The surface this nanobody covers is built from helices and the loops beside them, with leucine, valine, methionine and phenylalanine among some polar and charged residues. It belongs to a PbsX family transcriptional regulator from Bifidobacterium.

The target, possibly one domain of the protein: MSIKSERVRKGLTQQQLADKVPSMTRGRIAAYETGAIDVGNMTLDMALRFLEAFGRKALARQVRAVLIESPEGSKENDAK

The starting nanobody: EVQLLESGGGEVQPGGSLRLSCAASGFTSRFYTDSWYRQAPGKQREWVSTINSPGNTKYAESVKGRFTISRDNAKNTLYLQMSSLRAEDTAVYYCAKLFFTIVQILFGMPTLYWGQGTLVTVKP

Co-folded model of the target and the binder:
């Protein structure tokens, strides 16, 4: 699976996908699709934004919950 | 390859203590959640404890207050400190790692990896 295959599955042009991902350009989408930029090097936040743009918001939410969210009560007022 | 190796199991008297270790190797992602599971003879594998990427811990009710999960990120090693052991804690203990790469996040393929297990026997 690739960024191109997911984009085509959603019926999006490269520009349309770039418009759905903050701070993304069509040229950068093209670079990911040709392999000029390694998709494995993108930040976690950017990867989750792509996941949302592919229409998988529920999955993106689940991944955020497992990997990013702080524990509730990370607060402590009893550090002693 | 991701490899998980448990150690520290053995025989112990009721009320005793053991510390289990799980050495991880072969992974390159910063995105993971670590857990301990156990399986007593003739029973289903059951969840014991989890520590997530930010360091939150959770425990099964049956071990809360007696077991402590921790992780040394510099050594890629997960620990389970077990205290006040009881006969019903006798089981093979497994570490498990839910491991993500950016590619796995993008394309939906996270994998749960398991160690081979270490036996803990609490004498009756």
């Amino acid at each position: 699976m690739s960024i191109k295959s997911e984009r085509v599955r959603k019926g999006l042009t490269q520009q349309q996908l770039a418009d759905k991902v903050p701070s993304m350009t069509r040229g950068r989408i093209a670079a990911y699709e040709t392999g000029a930029i390694d998709v494995g090097n993108m930040t976690l936040d950017m990867a989750l934004r792509f996941l949302e743009a592919f229409g998988r918001k529920a999955l993106a939410r689940q991944v955020r919950a497992v990997l990013i969210e702080s524990p509730e009560g990370s607060k402590e007022n009893d550090a002693k | 390859e991701v490899q998980l190796l448990e150690s520290g199991g053995g025989e112990v008297q009721p009320g005793g203590s053991l510390r289990l270790s799980c050495a991880a190797s072969g992974f390159t992602s910063r995105f993971y959640t670590d857990s301990w599971y156990r399986q007593a003879p003739g029973k289903q594998r059951e969840w014991v404890s989890t520590i997530n990427s930010p360091g939150n811990t959770k425990y099964a009710e049956s071990v809360k207050g007696r077991f402590t999960i921790s992780r040394d990120n510099a050594k890629n090693t997960l620990y389970l400190q077990m205290s006040s052991l009881r006969a019903e804690d006798t089981a093979v203990y497994y570490c498990a790692k839910l491991f993500f790469t950016i590619v796995q996040i993008l394309f939906g393929m996270p994998t749960l990896y398991w160690g081979q297990g270490t036996l803990v026997t609490v004498k009756p």

Numbering is sequential along each chain and follows no antibody scheme. The binder starts out touching the target through Phe31 and Thr33 in its CDR1 loop and Phe100, Ile102, Ile105, Leu106 and Phe107 in CDR3. Each mutant is made from, and compared with, the best design so far, called the parent sequence. Every structure and outcome reflects a computer model's view of the interface, with nothing measured in a lab.

The first mutant has histidine in place of Phe100, which rests on the target's Val66 and Leu67. Predicted binding is impaired, and the model cannot place the binder with confidence. Histidine keeps a ring, but its polar nitrogens probably suit these greasy neighbours poorly.

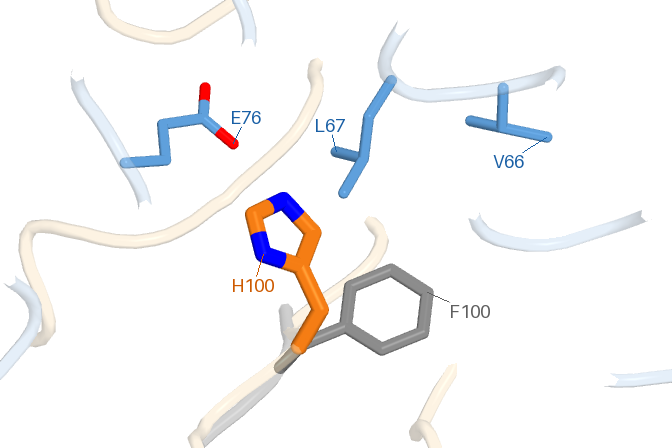
Histidine (orange) in place of the binder's Phe100 (gray), with target residues Val66, Leu67 and Glu76 in blue. Throughout, dashed lines are the polar contacts of just the one model drawn; a bond that most other predictions lack is treated as absent in the text.

In CDR2, arginine goes in place of Asn56, which only grazes the target's Glu69. The predicted outcome is essentially unchanged affinity, so the parent sequence stays. Arg56 lies against the target's Ser70 and hydrogen-bonds to it, but that bond may merely replace one to water.

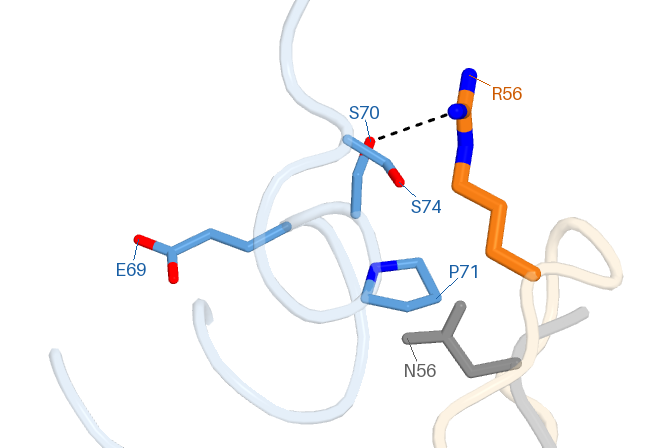
Arginine in place of Asn56, with the target's Glu69, Ser70, Pro71 and Ser74.

Glycine in place of Leu106 removes a CDR3 side chain that sits against the target's Met42, Ala47 and Phe50. According to the prediction, this makes the binder worse at holding the target. No reliable pose emerges, plausibly because glycine both empties a hydrophobic contact and loosens the loop.

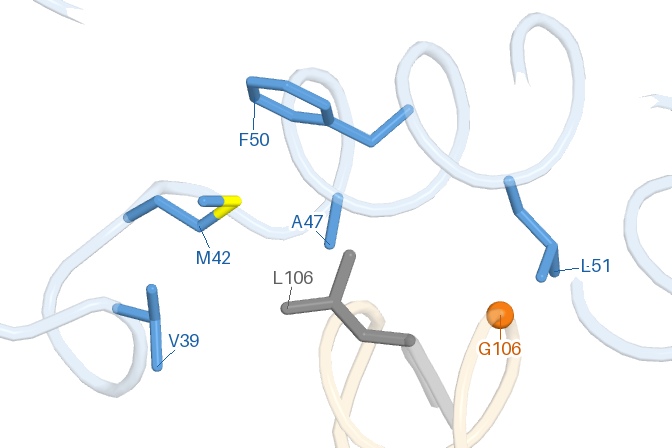
Glycine in place of Leu106, laid onto the parent's pose, with the target's Met42, Ala47 and Phe50.

The next mutant pairs arginine in place of Ile102 with leucine in place of Phe107. The isoleucine touches the target's Gly40, Met42 and Ala47, while the phenylalanine covers its Met1, Ser2, Ile3 and Glu6. The double change hurts predicted binding and leaves the pose uncertain. Burying a charge could be costly, as could losing the ring, but the effects cannot be separated.

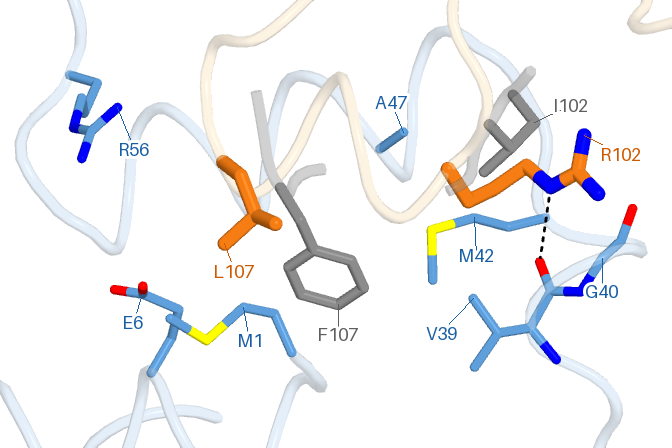
Arginine in place of Ile102 and leucine in place of Phe107, with the target's Met1, Glu6, Gly40, Met42 and Ala47.

At the same two patches, histidine in place of Ile102 now accompanies leucine in place of Phe107. Modelled binding is impaired, with no dependable contacts to inspect. The shared leucine could explain both results, but so could putting a polar group where isoleucine sits.

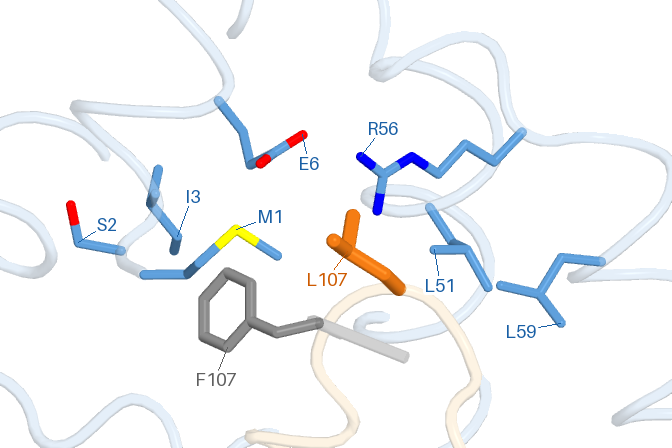
Leucine in place of Phe107, laid onto the parent's pose, with the target's Met1, Ser2, Ile3 and Glu6.

Alanine in place of Phe100 takes away the ring lying on the target's Val66 and Leu67. The prediction is no real change in affinity, and the parent sequence stands. Ala100 makes no lasting contact, but the binder's Thr33 and Asn52 gain hydrogen bonds to the target backbone at Val66 and Glu69 respectively, and its Asn56 meets the target's Ser70. These may compensate, and a small nonpolar residue seems easier to accommodate here than histidine.

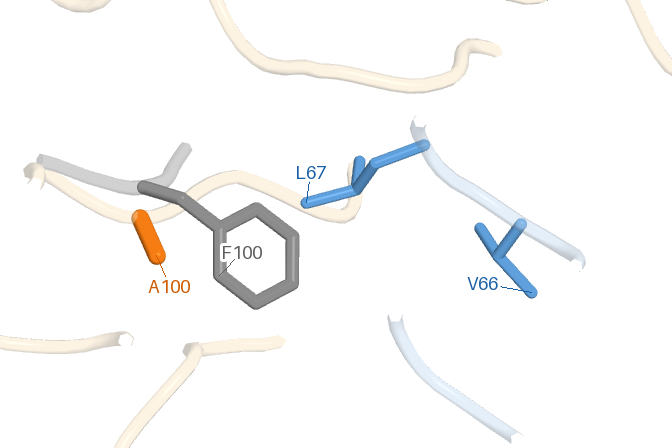
Alanine in place of Phe100, with the target's Val66 and Leu67.

Another mutant has isoleucine in place of Phe100, over the target's Val66 and Leu67, and tyrosine in place of Ile105, over its Val63. The model expects a binder that is worse at holding the target, and finds no convincing arrangement. Tyrosine may crowd the helix, or branched isoleucine may distort the loop; neither is tested alone.

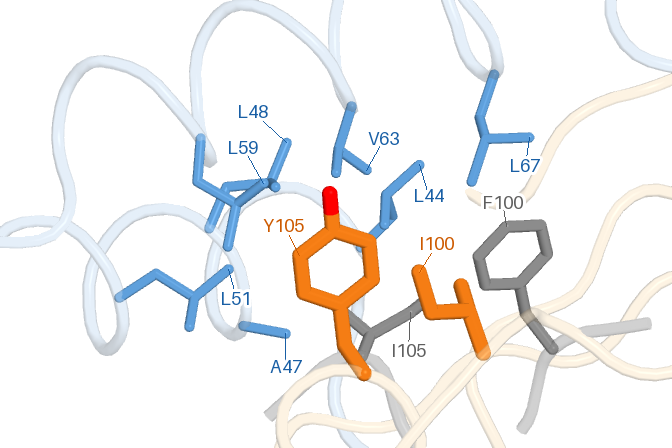
Isoleucine in place of Phe100 and tyrosine in place of Ile105, with the target's Leu44, Leu48, Val63 and Leu67.

Lysine in place of Pro54 alters a CDR2 residue that just brushes the target's Leu67. The change is neutral for predicted binding and is not kept. Lys54 leans on the target's Ile68, the binder's Ser53 hydrogen-bonds to the target backbone at Leu67, and its Ile105 reaches the target's Leu44 and Leu48. The contacts do not explain why these additions bring no benefit.

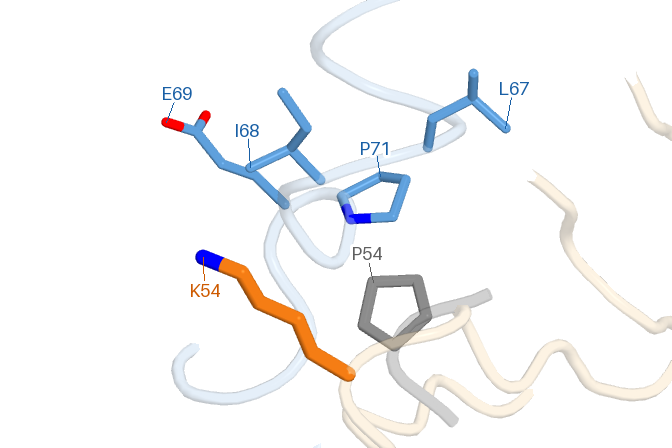
Lysine in place of Pro54, with the target's Leu67, Ile68, Glu69 and Pro71.

Tryptophan in place of Ile102 enlarges the side chain facing the target's Gly40, Met42 and Ala47. Computed binding is impaired, and the pose is unresolved. With the binder's Phe107 intact, this shows that position 102 matters by itself. The space beside the target loop is probably too tight for a double ring.

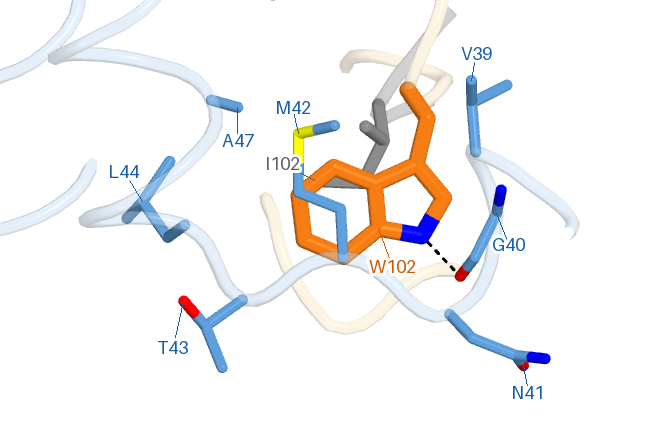
Tryptophan in place of Ile102, with the target's Val39, Gly40, Met42 and Ala47.

In CDR1, aspartate goes in place of Phe31, which presses on the target's Leu44 and Leu67. The predicted outcome is a loss of affinity, without a trustworthy pose. A carboxylate here would likely shed water and get no polar partner from the leucines in return.

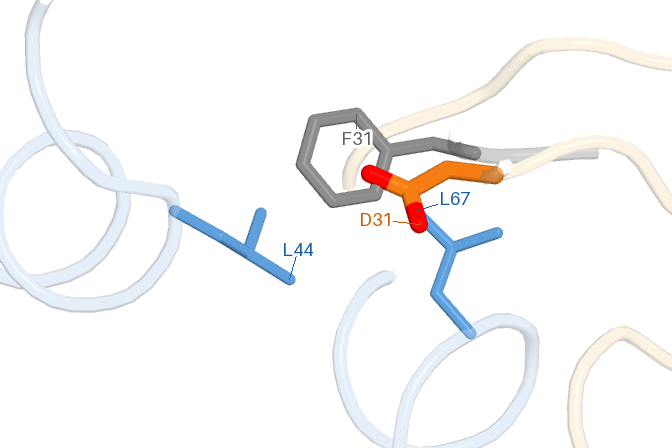
Aspartate in place of Phe31, laid onto the parent's pose, with the target's Leu44 and Leu67.

Leucine in place of Phe31 offers those same target leucines an aliphatic neighbour. By the prediction, the binder is no better or worse at holding the target, so phenylalanine stays. Leu31 keeps both contacts, while the binder's Asn56 and Phe107 pick up the target's Ser70 and Val39 respectively. Position 31 appears to need hydrophobicity more than a ring.

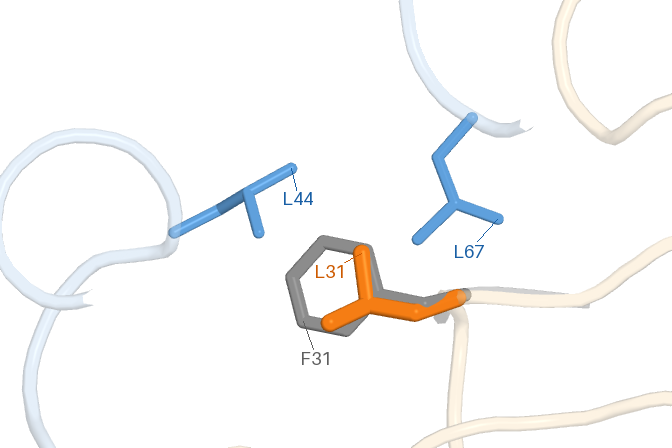
Leucine in place of Phe31, with the target's Leu44 and Leu67.

Tryptophan in place of Phe100 puts a broader ring over the target's Val66 and Leu67. The change helps predicted binding, and this mutant becomes the parent sequence. Trp100 keeps both contacts and extends to the target's Val63. The binder's Ile105 also gains the target's Leu44 and Leu48, and its Met109 meets the target's Met1. Although alanine is tolerated here, a large, mostly nonpolar ring probably helps by covering more of the helix.

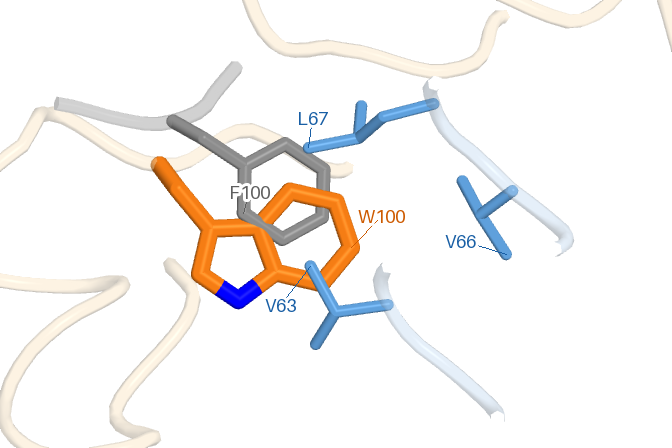
Tryptophan in place of Phe100, with the target's Val63, Val66 and Leu67.

Glutamate in place of Asn52 changes a CDR2 residue in only light contact with the target's Ala65, Val66 and Glu69. Predicted binding is severely impaired, and the binder has no well-defined placement. A longer, negative side chain may be repelled by the target's Glu69 or nearby backbone oxygens.

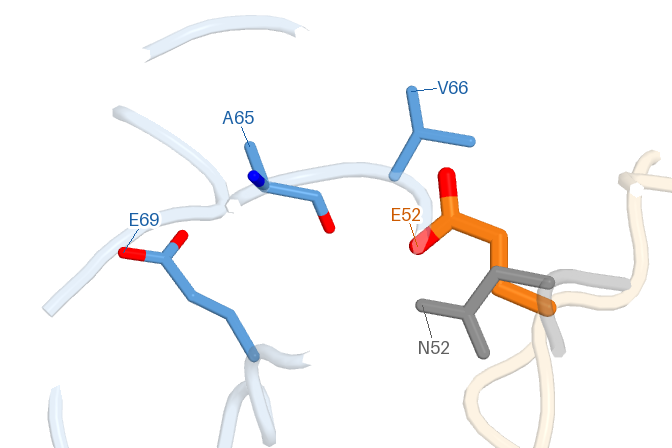
Glutamate in place of Asn52, laid onto the parent's pose, with the target's Ala65, Val66 and Glu69.

Next come phenylalanine in place of Ile102 and leucine in place of Phe107. In this parent, the isoleucine touches the target's Gly40, Met42 and Leu44, and Phe107 meets the target's Met1, Ser2, Ile3, Glu6 and Phe54. The predicted outcome is a large loss of affinity, with no credible pose. Both new residues are hydrophobic, so shape is the likelier problem, though either could be responsible.

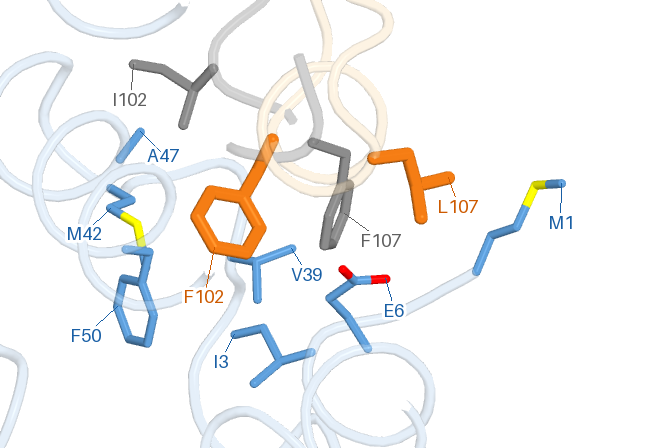
Phenylalanine in place of Ile102 and leucine in place of Phe107, with the target's Met1, Ile3, Met42, Ala47 and Phe50.

Tyrosine goes in place of Pro54, which now rests on the target's Leu67 and Ile68. According to the model, the binder holds the target about as well as before, and proline stays. Tyr54 touches the same residues, suggesting that its extra bulk finds little more to cover.

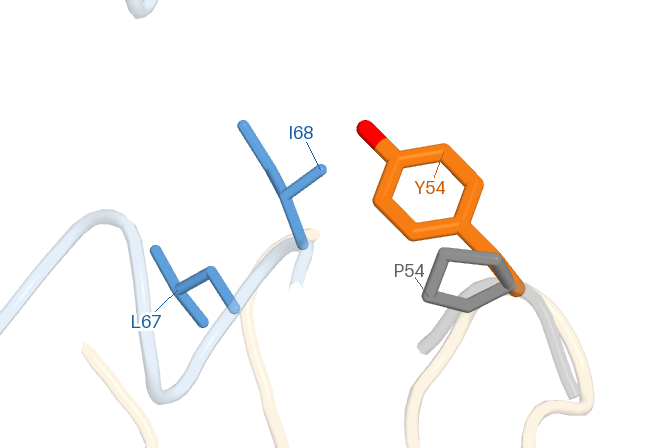
Tyrosine in place of Pro54, with the parent laid onto the new pose beside the target's Leu67 and Ile68.

Proline in place of Met109 replaces a CDR3 side chain that touches the target's Met1. The change helps computed binding and joins Trp100 in the parent sequence. Pro109 has no consistent contact with the target. The binder's Asn52 gains a hydrogen bond to the target backbone at Val66, while its Ile105 loses the target's Ala47 and Leu48. These contacts hardly explain the gain; proline may stiffen the loop in a useful shape.

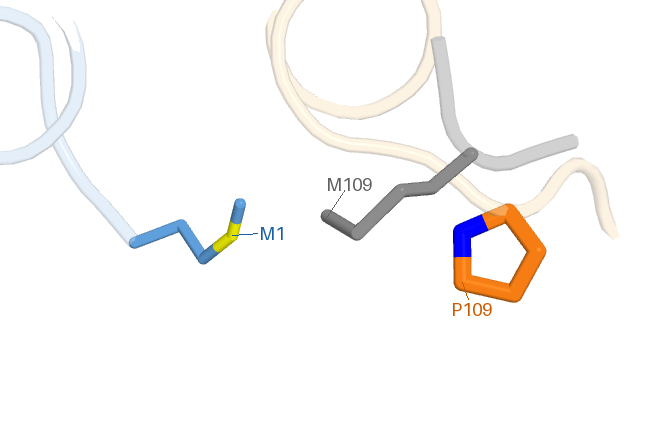
Proline in place of Met109, with the target's Met1.

Serine in place of Asn56 shortens a residue that now hydrogen-bonds to the target's Glu69 backbone and lies against its Ser70. Predicted binding is preserved, and the parent sequence stays. Ser56 only skims the target's Glu69 and Glu76, and the binder's Asn52 loses its bond to the target's Val66. These polar contacts seem to contribute little overall.

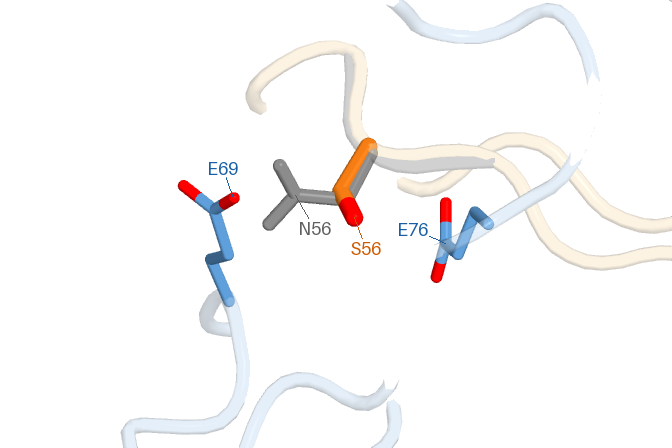
Serine in place of Asn56, with the parent laid onto the new pose beside the target's Glu69 and Glu76.

Leucine in place of Ser53 comes together with glutamate in place of Val103. The serine, in CDR2, scarcely reaches the target's Val66 and Leu67, and the valine, in CDR3, grazes its Val39 and Gly40. The predicted outcome is a large gain of affinity, and both substitutions enter the parent sequence.

Leu53 forms a backbone-to-backbone hydrogen bond with the target's Leu67. The binder's Arg30 gains hydrogen bonds to the target backbone at Gly40 and Met42, and its Thr33 meets the target's Leu67. Meanwhile, the binder's Asn52 loses its bond to the target's Val66, and its Pro54 leaves the target's Leu67. Glu103 lands near the target's Asp38, a normally unfavorable pairing of like charges. The loops may be better seated overall, but neither substitution can take the credit alone.

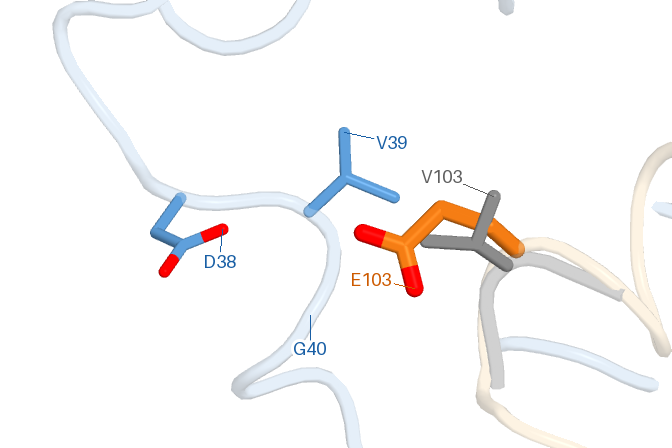
Glutamate in place of Val103, with the target's Asp38, Val39 and Gly40.

Valine in place of Thr33 swaps a hydroxyl for a methyl in a CDR1 residue touching the target's Val66 and Leu67. The prediction leaves the binder no better or worse at holding the target, so threonine stays. Val33 keeps both contacts, as its similar shape would suggest, although the binder's Trp100 loses touch with the target's Val66.

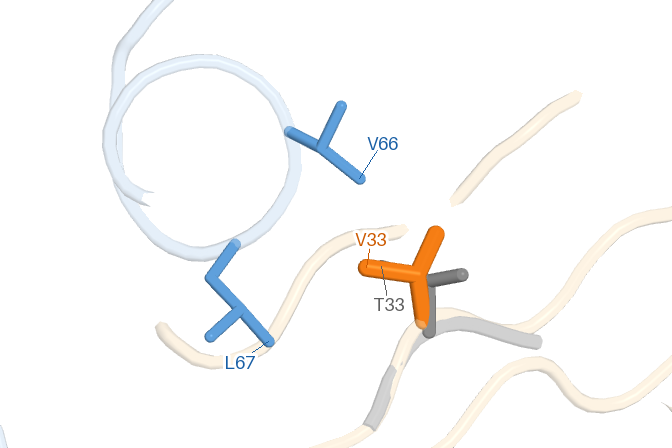
Valine in place of Thr33, with the target's Val66 and Leu67.

The best design of the series has leucine in place of Ser53, tryptophan in place of Phe100, glutamate in place of Val103 and proline in place of Met109. Its interface is modelled with confidence, and its predicted binding is far better than the starting nanobody's.

Its sequence: EVQLLESGGGEVQPGGSLRLSCAASGFTSRFYTDSWYRQAPGKQREWVSTINLPGNTKYAESVKGRFTISRDNAKNTLYLQMSSLRAEDTAVYYCAKLFWTIEQILFGPPTLYWGQGTLVTVKP

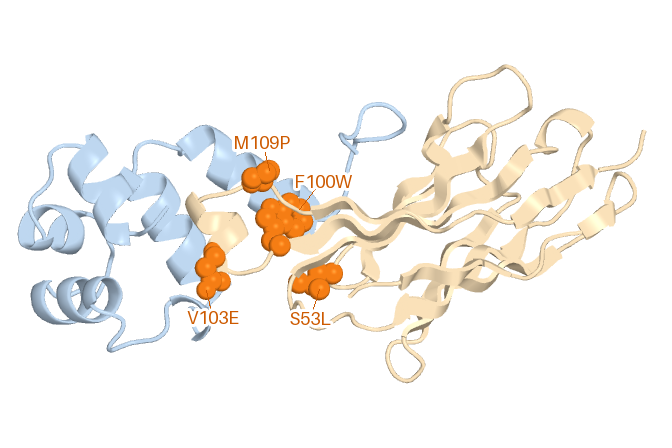
The whole final complex, with the target pale blue, the binder pale orange and side chains that differ from the start as orange spheres.

Against this target, the predictions favor hydrophobic side chains of well-matched size. Binder position 100 does best with tryptophan over the target's Val66 and Leu67, and position 31 takes phenylalanine or leucine against the target's Leu44 and Leu67. The binder's Ile102 and Leu106 suit the patch around the target's Met42 and Ala47. Its Phe107, on the target's N-terminus, and its Ile105 are sensible to keep, though neither is changed alone.

Around that core, the predictions favor proline at binder position 109, asparagine over glutamate at 52, and Leu53 with Glu103 as a pair, which comes with new hydrogen bonds to the target backbone. Binder positions 33, 54 and 56 tolerate the alternatives tried, without benefit. The substitutions to avoid are those that bring negative charge to 31 or 52, histidine to 100, a bulky side chain to 102 or glycine to 106.